# Designing an antibody against HPr

The target is HPr, a phosphocarrier protein of the bacterial phosphotransferase system.

Target sequence: MSENLKITLPVLNRLGLHARAAAKIAALAQQYQADIILEKDGVKADARSILDILCLGCSQGSEVHLRAQGPEAFQAVEALSDLFHHYFGEPQCRP

The binder is an antibody Fv, starting from: VH: QVQLQQSGTELVMPGASVKMSCKASGYNVIYITIHWVKQRPGQGLEWIGSIIFLYGKVSHNEKFKGKATLTVDESSSTAYMQLSSLTSEDSAVYFCSRSEMFTRIMDYWGQGTSVTVSS VL: DIVLTQSPAILSVSPGERVSFSCRASQNIDGHLHWYQQRTNESPRLIIKYAFLPASGIPSRFSGSGSGTDFTLSINSVESEDIADYYCQQGYTSPVTFGGGTKLELK

Computed backbone of the complex, before any changes:
Amino acid sequence: MSENLKITLPVLNRLGLHARAAAKIAALAQQYQADIILEKDGVKADARSILDILCLGCSQGSEVHLRAQGPEAFQAVEALSDLFHHYFGEPQCRP
Amino acid sequence: QVQLQQSGTELVMPGASVKMSCKASGYNVIYITIHWVKQRPGQGLEWIGSIIFLYGKVSHNEKFKGKATLTVDESSSTAYMQLSSLTSEDSAVYFCSRSEMFTRIMDYWGQGTSVTVSS
Amino acid sequence: DIVLTQSPAILSVSPGERVSFSCRASQNIDGHLHWYQQRTNESPRLIIKYAFLPASGIPSRFSGSGSGTDFTLSINSVESEDIADYYCQQGYTSPVTFGGGTKLELK
């Protein structure tokens, strides 16, 4: 019984999906029994692959489409959503 | 594209109950949250609560606990709100709006249901 | 509950002027502050999300800024179609709360 979830996630952190953010996404995705694909502007990335994520070219303000399938898809989407919405744990810029 | 169609205007007696609907259509509605928002004439917006279609999980503003009951019917993609023990304070326009799962950003809104509690 | 205080209550401007709306949160909400436009007899419409991101289809004259407790919505050149009430909303904690609104009107 695989869930097939689709959600849009904002890239809110100032530096975008740079190496540290990509590593956090990949590490989190590896904890769940779910196949997770990130997509931006037609470019797809395996969420377990840091290099794939970096190749998305996501800067601050980008929107990433996430598709997850598998027995833990809901939990994976919840965890990834939390990570994105909390700026990947990065300090927020103030003007 | 997600659309939210709300039920029509209600004129009701004090002390009665009213049940209004919000039909969602479009993409995969099962993974959305429906929010209910009250707006009295000349006043701002007040969040009543929300419900997720998939699990029927409800979050209430404590102010409306006991007043508003939120339910969903997944098979018809319809969310419902029932208001009980109506008073003049309940006369308002009630909006449904949607957010994606795990967010509280109301990106699509229904047209509103006007409820008038007669004196 | 997080209180959002919008000021001023009314903004009166001429077409083409720049206008700014203020929203202050009673506690830190990071960037989880969203802005809505509501024209007379219409439903609210999302215009800015996460303090600074325009919603789909929103004209470029709308922009947002701020984080923490102080947030600003700006229209860099007001048009007649922008006459509406503007509300800020936080989604940082439950319950969701809205500001009291700022009415934009033409002089």
């Amino acid at each position: 019984m695989s869930e097939n979830l689709k959600i849009t996630l904002p890239v809110l952190n100032r530096l975008g999906l740079h190496a540290r953010a990509a590593a956090k996404i990949a590490a989190l995705a590896q904890q769940y029994q779910a196949d997770i694909i990130l997509e931006k502007d037609g470019v797809k990335a395996d969420a377990r692959s840091i290099l794939d994520i970096l190749c998305l070219g996501c800067s601050q303000g980008s929107e990433v489409h996430l598709r997850a399938q598998g027995p833990e898809a809901f939990q994976a989407v919840e965890a990834l959503s939390d990570l994105f919405h909390h700026y990947f744990g990065e300090p927020q810029c103030r003007p | 594209q997600v659309q939210l169609q709300q039920s029509g205007t209600e004129l009701v007696m004090p002390g009665a109950s009213v049940k209004m609907s919000c039909k969602a259509s479009g993409y995969n509605v099962i993974y959305i949250t429906i929010h209910w928002v009250k707006q009295r004439p000349g006043q701002g917006l007040e969040w009543i609560g929300s419900i997720i279609f998939l699990y029927g999980k409800v979050s209430h503003n404590e102010k409306f606990k006991g007043k508003a009951t939120l339910t969903v019917d997944e098979s018809s993609s319809t969310a419902y709100m029932q208001l009980s023990s109506l008073t003049s304070e309940d006369s308002a326009v009630y909006f449904c709006s949607r957010s994606e799962m795990f967010t509280r950003i109301m990106d699509y809104w229904g047209q509103g249901t006007s409820v008038t509690v007669s004196s | 509950d997080i209180v959002l205080t919008q000021s001023p209550a009314i903004l009166s401007v001429s077409p083409g002027e720049r206008v700014s709306f203020s929203c202050r949160a009673s506690q830190n909400i990071d960037g989880h502050l969203h802005w809505y436009q509501q024209r007379t007899n219409e439903s609210p419409r999302l215009i800015i999300k996460y303090a600074f991101l325009p919603a789909s289809g929103i004209p470029s004259r709308f922009s947002g800024s701020g984080s923490g407790t102080d947030f600003t919505l700006s229209i860099n050149s007001v048009e007649s179609e922008d006459i509406a009430d503007y509300y800020c909303q936080q989604g940082y904690t439950s319950p969701v709360t809205f500001g009291g609104g700022t009415k934009l009107e033409l002089k």

The site spans a helical face (F74, V77, E78, S81, H85), strand residues (including L5, I7, T8, P10, G61 and E63) and loops (including L12, Q60, Y87 and Q92). Target residues have no prefix, while H: and L: mark the binder's heavy and light chains, each numbered sequentially.

Every structure and binding outcome described here is computed, not measured. Each variant is made from, and compared with, the best design so far, called the reference.

## 1. What do H:Y31F, L:N28E, L:K49N and L:F52W do together?

Prediction: The variant is a poorer predicted binder, so the starting design remains the reference.

L:N49 lacks the lysine's salt bridge to E63. L:W52 keeps Q60 but trades L12 for R94 and P95. H:F31 adds N4 to its L5 contact, and position L:28 stays off the target. Hydrogen bonds from H:E100 to T8 and L:G31 to Y87 disappear, though L:D30 gains one to Y87. The lost interactions may explain the result, but no single mutation can be blamed.

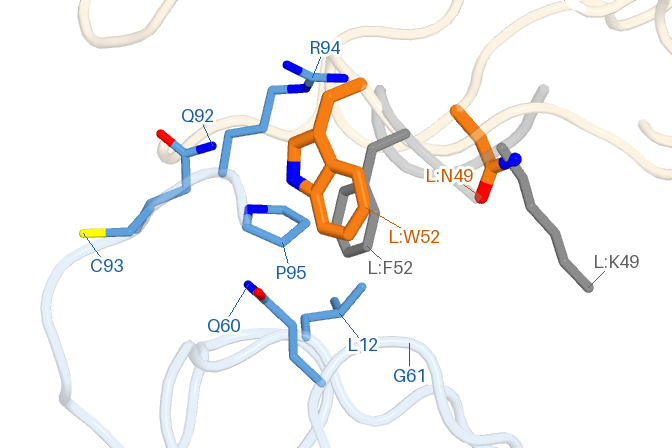
L:F52W and L:K49N, with old side chains gray, new ones orange, and target residues including L12, Q60, R94 and P95 blue. In every panel, a dashed line is a polar contact in that particular model; the description keeps to bonds found in a majority of the models.

## 2. How do H:I30K, H:L54Y, H:M106F and L:L53I fare?

Prediction: They are predicted to improve binding, and all four enter the reference.

H:L54 lay against F74, whereas H:Y54 hydrogen-bonds to E3. L:I53 retains the contact with G61, and positions H:30 and H:106 make no lasting contact before or after. Elsewhere, L:D30 now rests against Y87 and L:F52 against G61. A closer light-chain fit may contribute, although the mutations' effects cannot be separated.

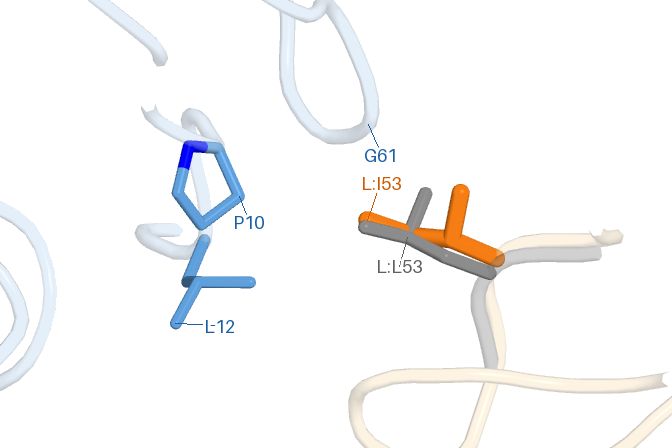
L:L53I with target P10, L12 and G61.

## 3. What follows from H:F102Y and L:G31L?

Prediction: The pair brings a predicted loss and is dropped.

H:F102, in CDR-H3, lies across F74, V77, E78 and S81; tyrosine keeps only F74 and E78. L:L31 touches L12, Y87 and P95 but loses glycine's backbone hydrogen bond to Y87, and neighbouring L:H32 loses its bond to H85. The added hydroxyl may fit the helix poorly, the leucine may disturb CDR-L1, or both.

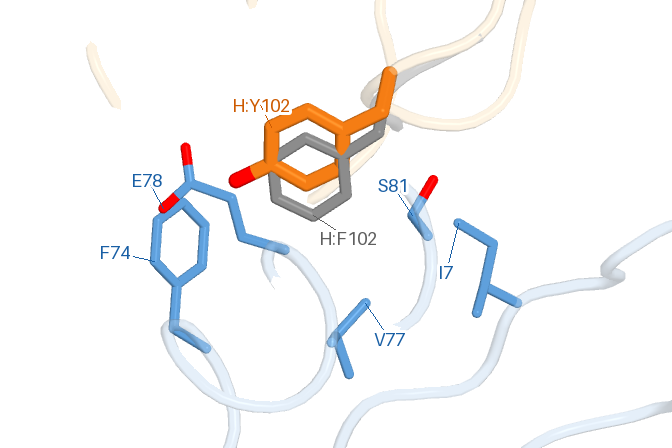
H:F102Y with target F74, V77, E78 and S81.

## 4. What happens with L:D30S and L:Y50T?

Prediction: This variant is expected to be a much weaker binder. The reference stands.

L:D30 touches Y87 and hydrogen-bonds to Q92, while L:Y50 covers P10, L12 and H85 and hydrogen-bonds to H85. The variant cannot be placed reliably on the target, so its contacts are unknown. The shorter side chains plausibly fail to reach these partners.

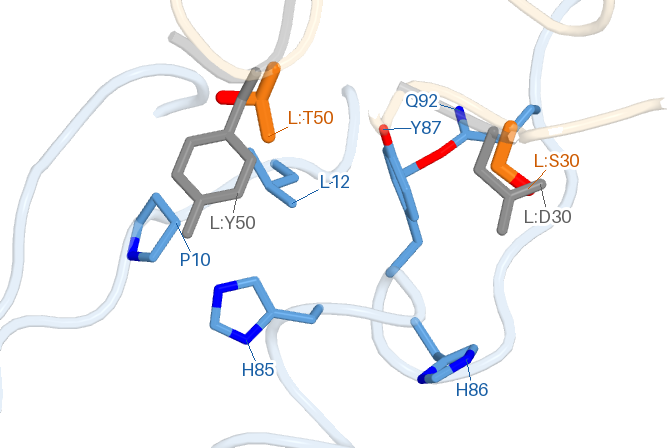
L:Y50T and L:D30S with target P10, L12, H85, Y87 and Q92.

## 5. What does H:Y54D do alone?

Prediction: Predicted binding is essentially unchanged, and the reference keeps tyrosine.

Aspartate at this CDR-H2 position gives up the hydrogen bond to E3 and finds no stable partner, while H:Y31 picks up a contact with E3. The bond therefore seems to matter little, making it a doubtful explanation for variant 2.

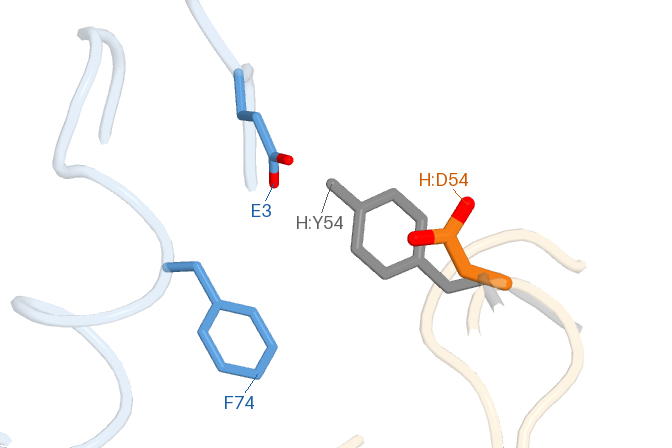
H:Y54D with target E3 and F74.

## 6. How do H:T103N and L:P95D affect the design?

Prediction: The variant is predicted to bind better and becomes the reference.

Position H:103 only grazes H85, whether threonine or asparagine. Position L:95, in CDR-L3, has no persistent target contact as proline or aspartate. The contacts do not explain this result.

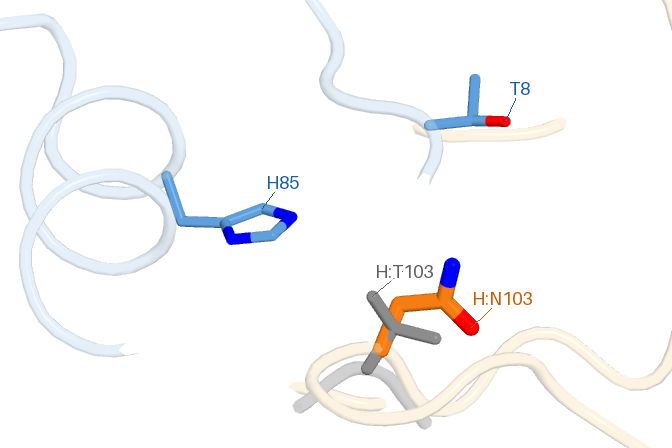
H:T103N with target T8 and H85.

## 7. What about H:Y31L, L:D30L, L:K49D and L:I53Q?

Prediction: The result is a large predicted loss, and none is kept.

In the reference, these positions meet L5, Q92, E63 and G61, respectively. No dependable bound arrangement emerges for the variant. L:K49D would put a negative charge near the negative E63, and L:D30L removes a side chain able to hydrogen-bond. Either could contribute, as could the other mutations.

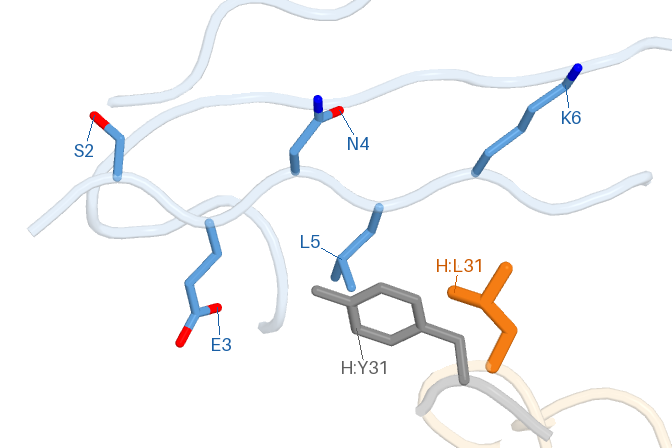
H:Y31L with target E3, N4, L5 and K6.

## 8. What comes of H:Y55P, H:F102I, L:D30Y and L:F52L?

Prediction: This is a much poorer predicted binder, leaving the reference unchanged.

H:P55 loses F74, H:I102 merely brushes S81, and L:L52 lets go of L12, Q60 and G61. L:Y30 still touches Q92 but now hydrogen-bonds to Y87 through its backbone, in place of L:G31. The antibody shifts, and H:M101 reaches V77 and E78. Removing three aromatic rings probably costs more than these new contacts repay.

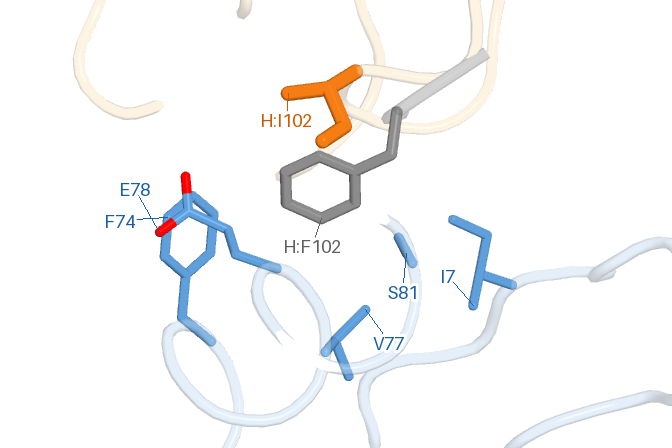
H:F102I with target F74, V77, E78 and S81.

## 9. How do H:Y55L, H:F102N, L:H32V and L:I53Q fare?

Prediction: They are predicted to impair binding severely and are discarded.

The reference uses H:Y55 and H:F102 around F74, L:H32 against H85, and L:I53 against G61. The variant's position on the target is too uncertain to assign contacts. Small, polar asparagine seems ill suited to F74 and V77, and valine's side chain cannot reproduce histidine's hydrogen bond to the H85 backbone.

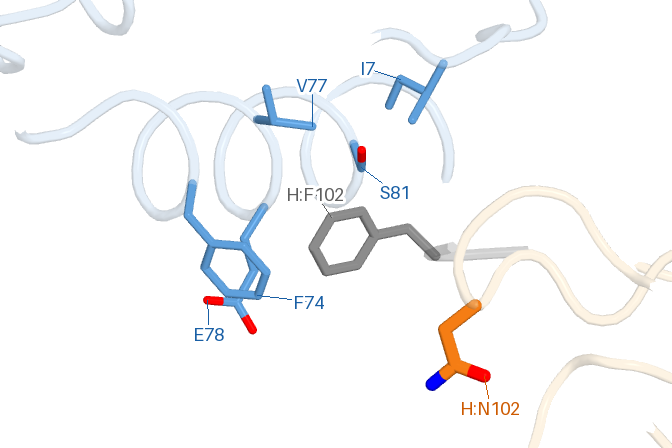
H:F102N, with the variant laid onto the reference's pose, beside target F74, V77, E78 and S81.

## 10. What is the effect of H:F102L with L:K49N?

Prediction: The variant is predicted to bind worse, so the reference holds.

H:L102 keeps V77 and E78 but loses F74 and S81. In the framework, L:N49 makes only glancing contact with E63, where lysine formed a salt bridge. Leucine may cover too little of the helix, though the missing charge could also account for the result.

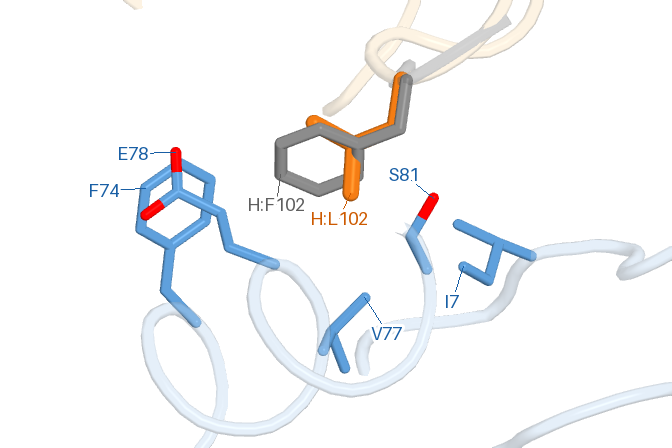
H:F102L with target F74, V77, E78 and S81.

## 11. What do H:K30N and H:F102R change?

Prediction: A much weaker binder is expected, and neither mutation is retained.

Position H:30 remains out of steady contact. H:R102 exchanges the ring's broad packing for a salt bridge with E78. H:M101 gains V77 and E78, while H:E100 loses a hydrogen bond to T8. The likeliest reading is that a charge pair cannot replace nonpolar coverage of this helix.

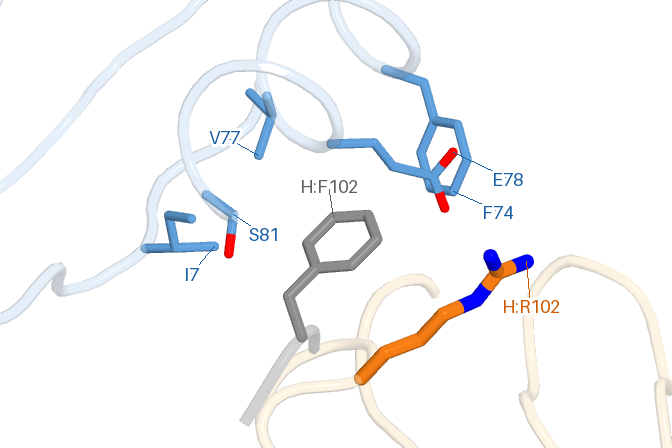
H:F102R with target F74, V77, E78 and S81.

## 12. What does L:F52H do alone?

Prediction: This mutation causes a large predicted loss and is set aside.

Phenylalanine in CDR-L2 sits against L12, Q60 and G61; histidine holds none of them. The antibody moves, losing contacts from H:E100 to I7 and L:I53 to G61, plus the L:D30 hydrogen bond to Q92. New heavy-chain contacts with K6 and E3 apparently do not compensate. A smaller, more polar ring seems inadequate here.

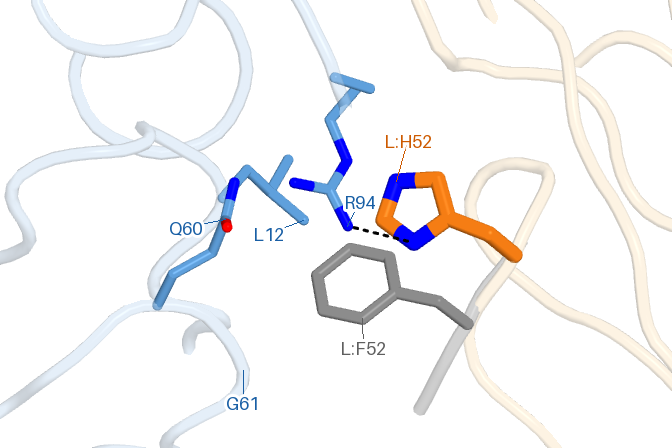
L:F52H with target L12, Q60, G61 and R94.

## 13. What happens with H:Y54G and L:G31V?

Prediction: The variant is predicted to bind far worse, and the reference stays.

H:Y54 has no lasting contact in the current reference, nor does its replacement. L:V31 keeps the backbone bond to Y87 and adds packing against L12 and Y87, while L:F52 trades G61 for P95. These contacts hardly explain so large an effect. Adding or removing glycine may alter the loops' preferred shapes.

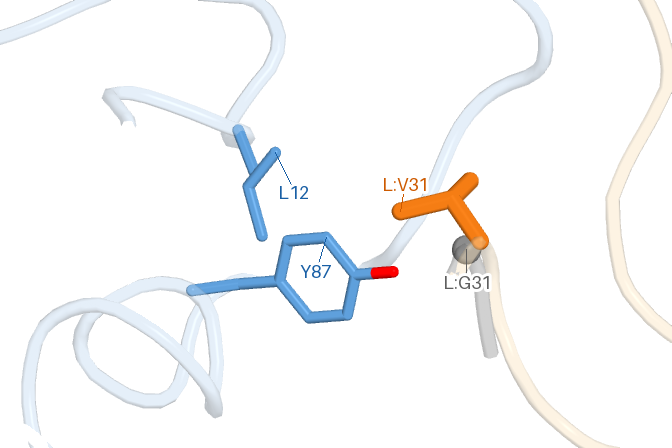
L:G31V with target L12 and Y87.

## 14. How does H:M101I fare?

Prediction: The variant is a better predicted binder and becomes the reference.

Both side chains contact F74 from CDR-H3, so no new partner explains the difference. Isoleucine is branched and less flexible than methionine, and may hold the loop more firmly against this nonpolar patch.

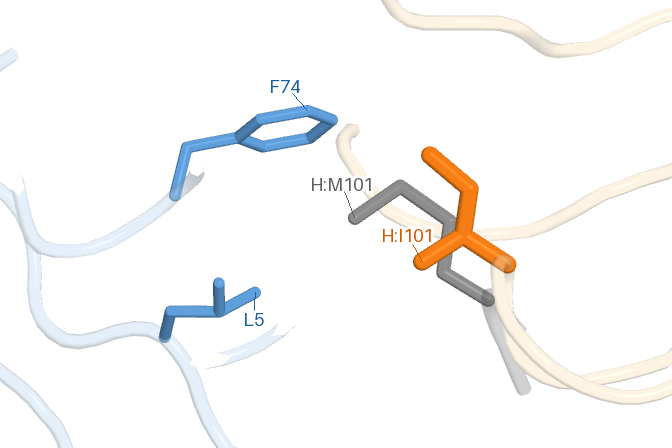
H:M101I with target L5 and F74.

## 15. What is the effect of L:F52S?

Prediction: It is predicted to impair binding greatly, so phenylalanine stays.

Serine loses the contacts with L12, Q60 and G61. Together with the histidine variant, this suggests that the patch needs a sizeable nonpolar surface.

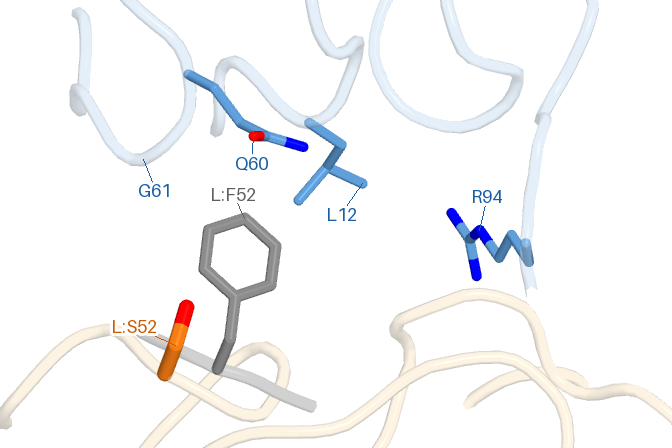
L:F52S with target L12, Q60, G61 and R94.

## The resulting design

Variant 14 is the best overall and a far better predicted binder than the start. It carries H:I30K, H:L54Y, H:M101I, H:T103N, H:M106F, L:L53I and L:P95D.

Final sequence: VH: QVQLQQSGTELVMPGASVKMSCKASGYNVKYITIHWVKQRPGQGLEWIGSIIFYYGKVSHNEKFKGKATLTVDESSSTAYMQLSSLTSEDSAVYFCSRSEIFNRIFDYWGQGTSVTVSS VL: DIVLTQSPAILSVSPGERVSFSCRASQNIDGHLHWYQQRTNESPRLIIKYAFIPASGIPSRFSGSGSGTDFTLSINSVESEDIADYYCQQGYTSDVTFGGGTKLELK

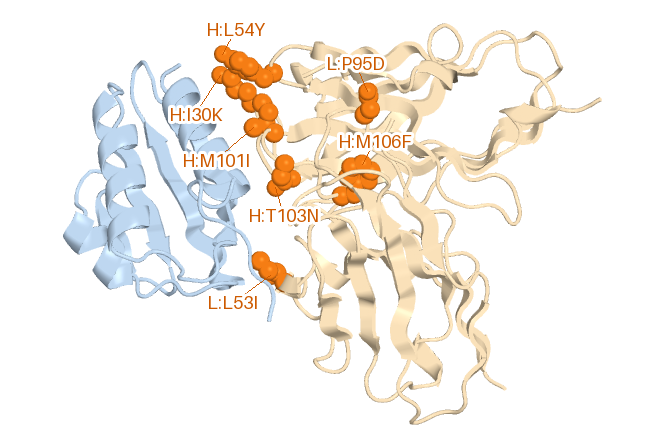
The whole final complex, with the target pale blue, the binder pale orange and side chains that differ from the start as orange spheres.

## What this target wants from a binder

The predictions favor nonpolar coverage of F74 by H:Y31, H:Y55, H:I101 and H:F102, with isoleucine preferred over methionine at H:101. H:F102 also reaches V77, E78 and S81. Every variant replacing it fares worse, although each carries other mutations. On the light chain, they favor L:F52 against L12, Q60 and G61, a preference supported by single mutations, and L:Y50 against P10, L12 and H85.

Around these patches, the favored designs keep polar partners: H:E100 for T8, L:D30 for Q92, the L:G31 backbone for Y87, L:H32 for H85, and positive L:K49 for E63. Their individual contributions are not isolated. Position H:54 accepts either tyrosine or aspartate.

The predictions argue most directly against small or polar residues at L:52. Less directly, they discourage replacing H:F102, shortening L:Y50, enlarging L:G31, and removing or reversing the charge of L:K49.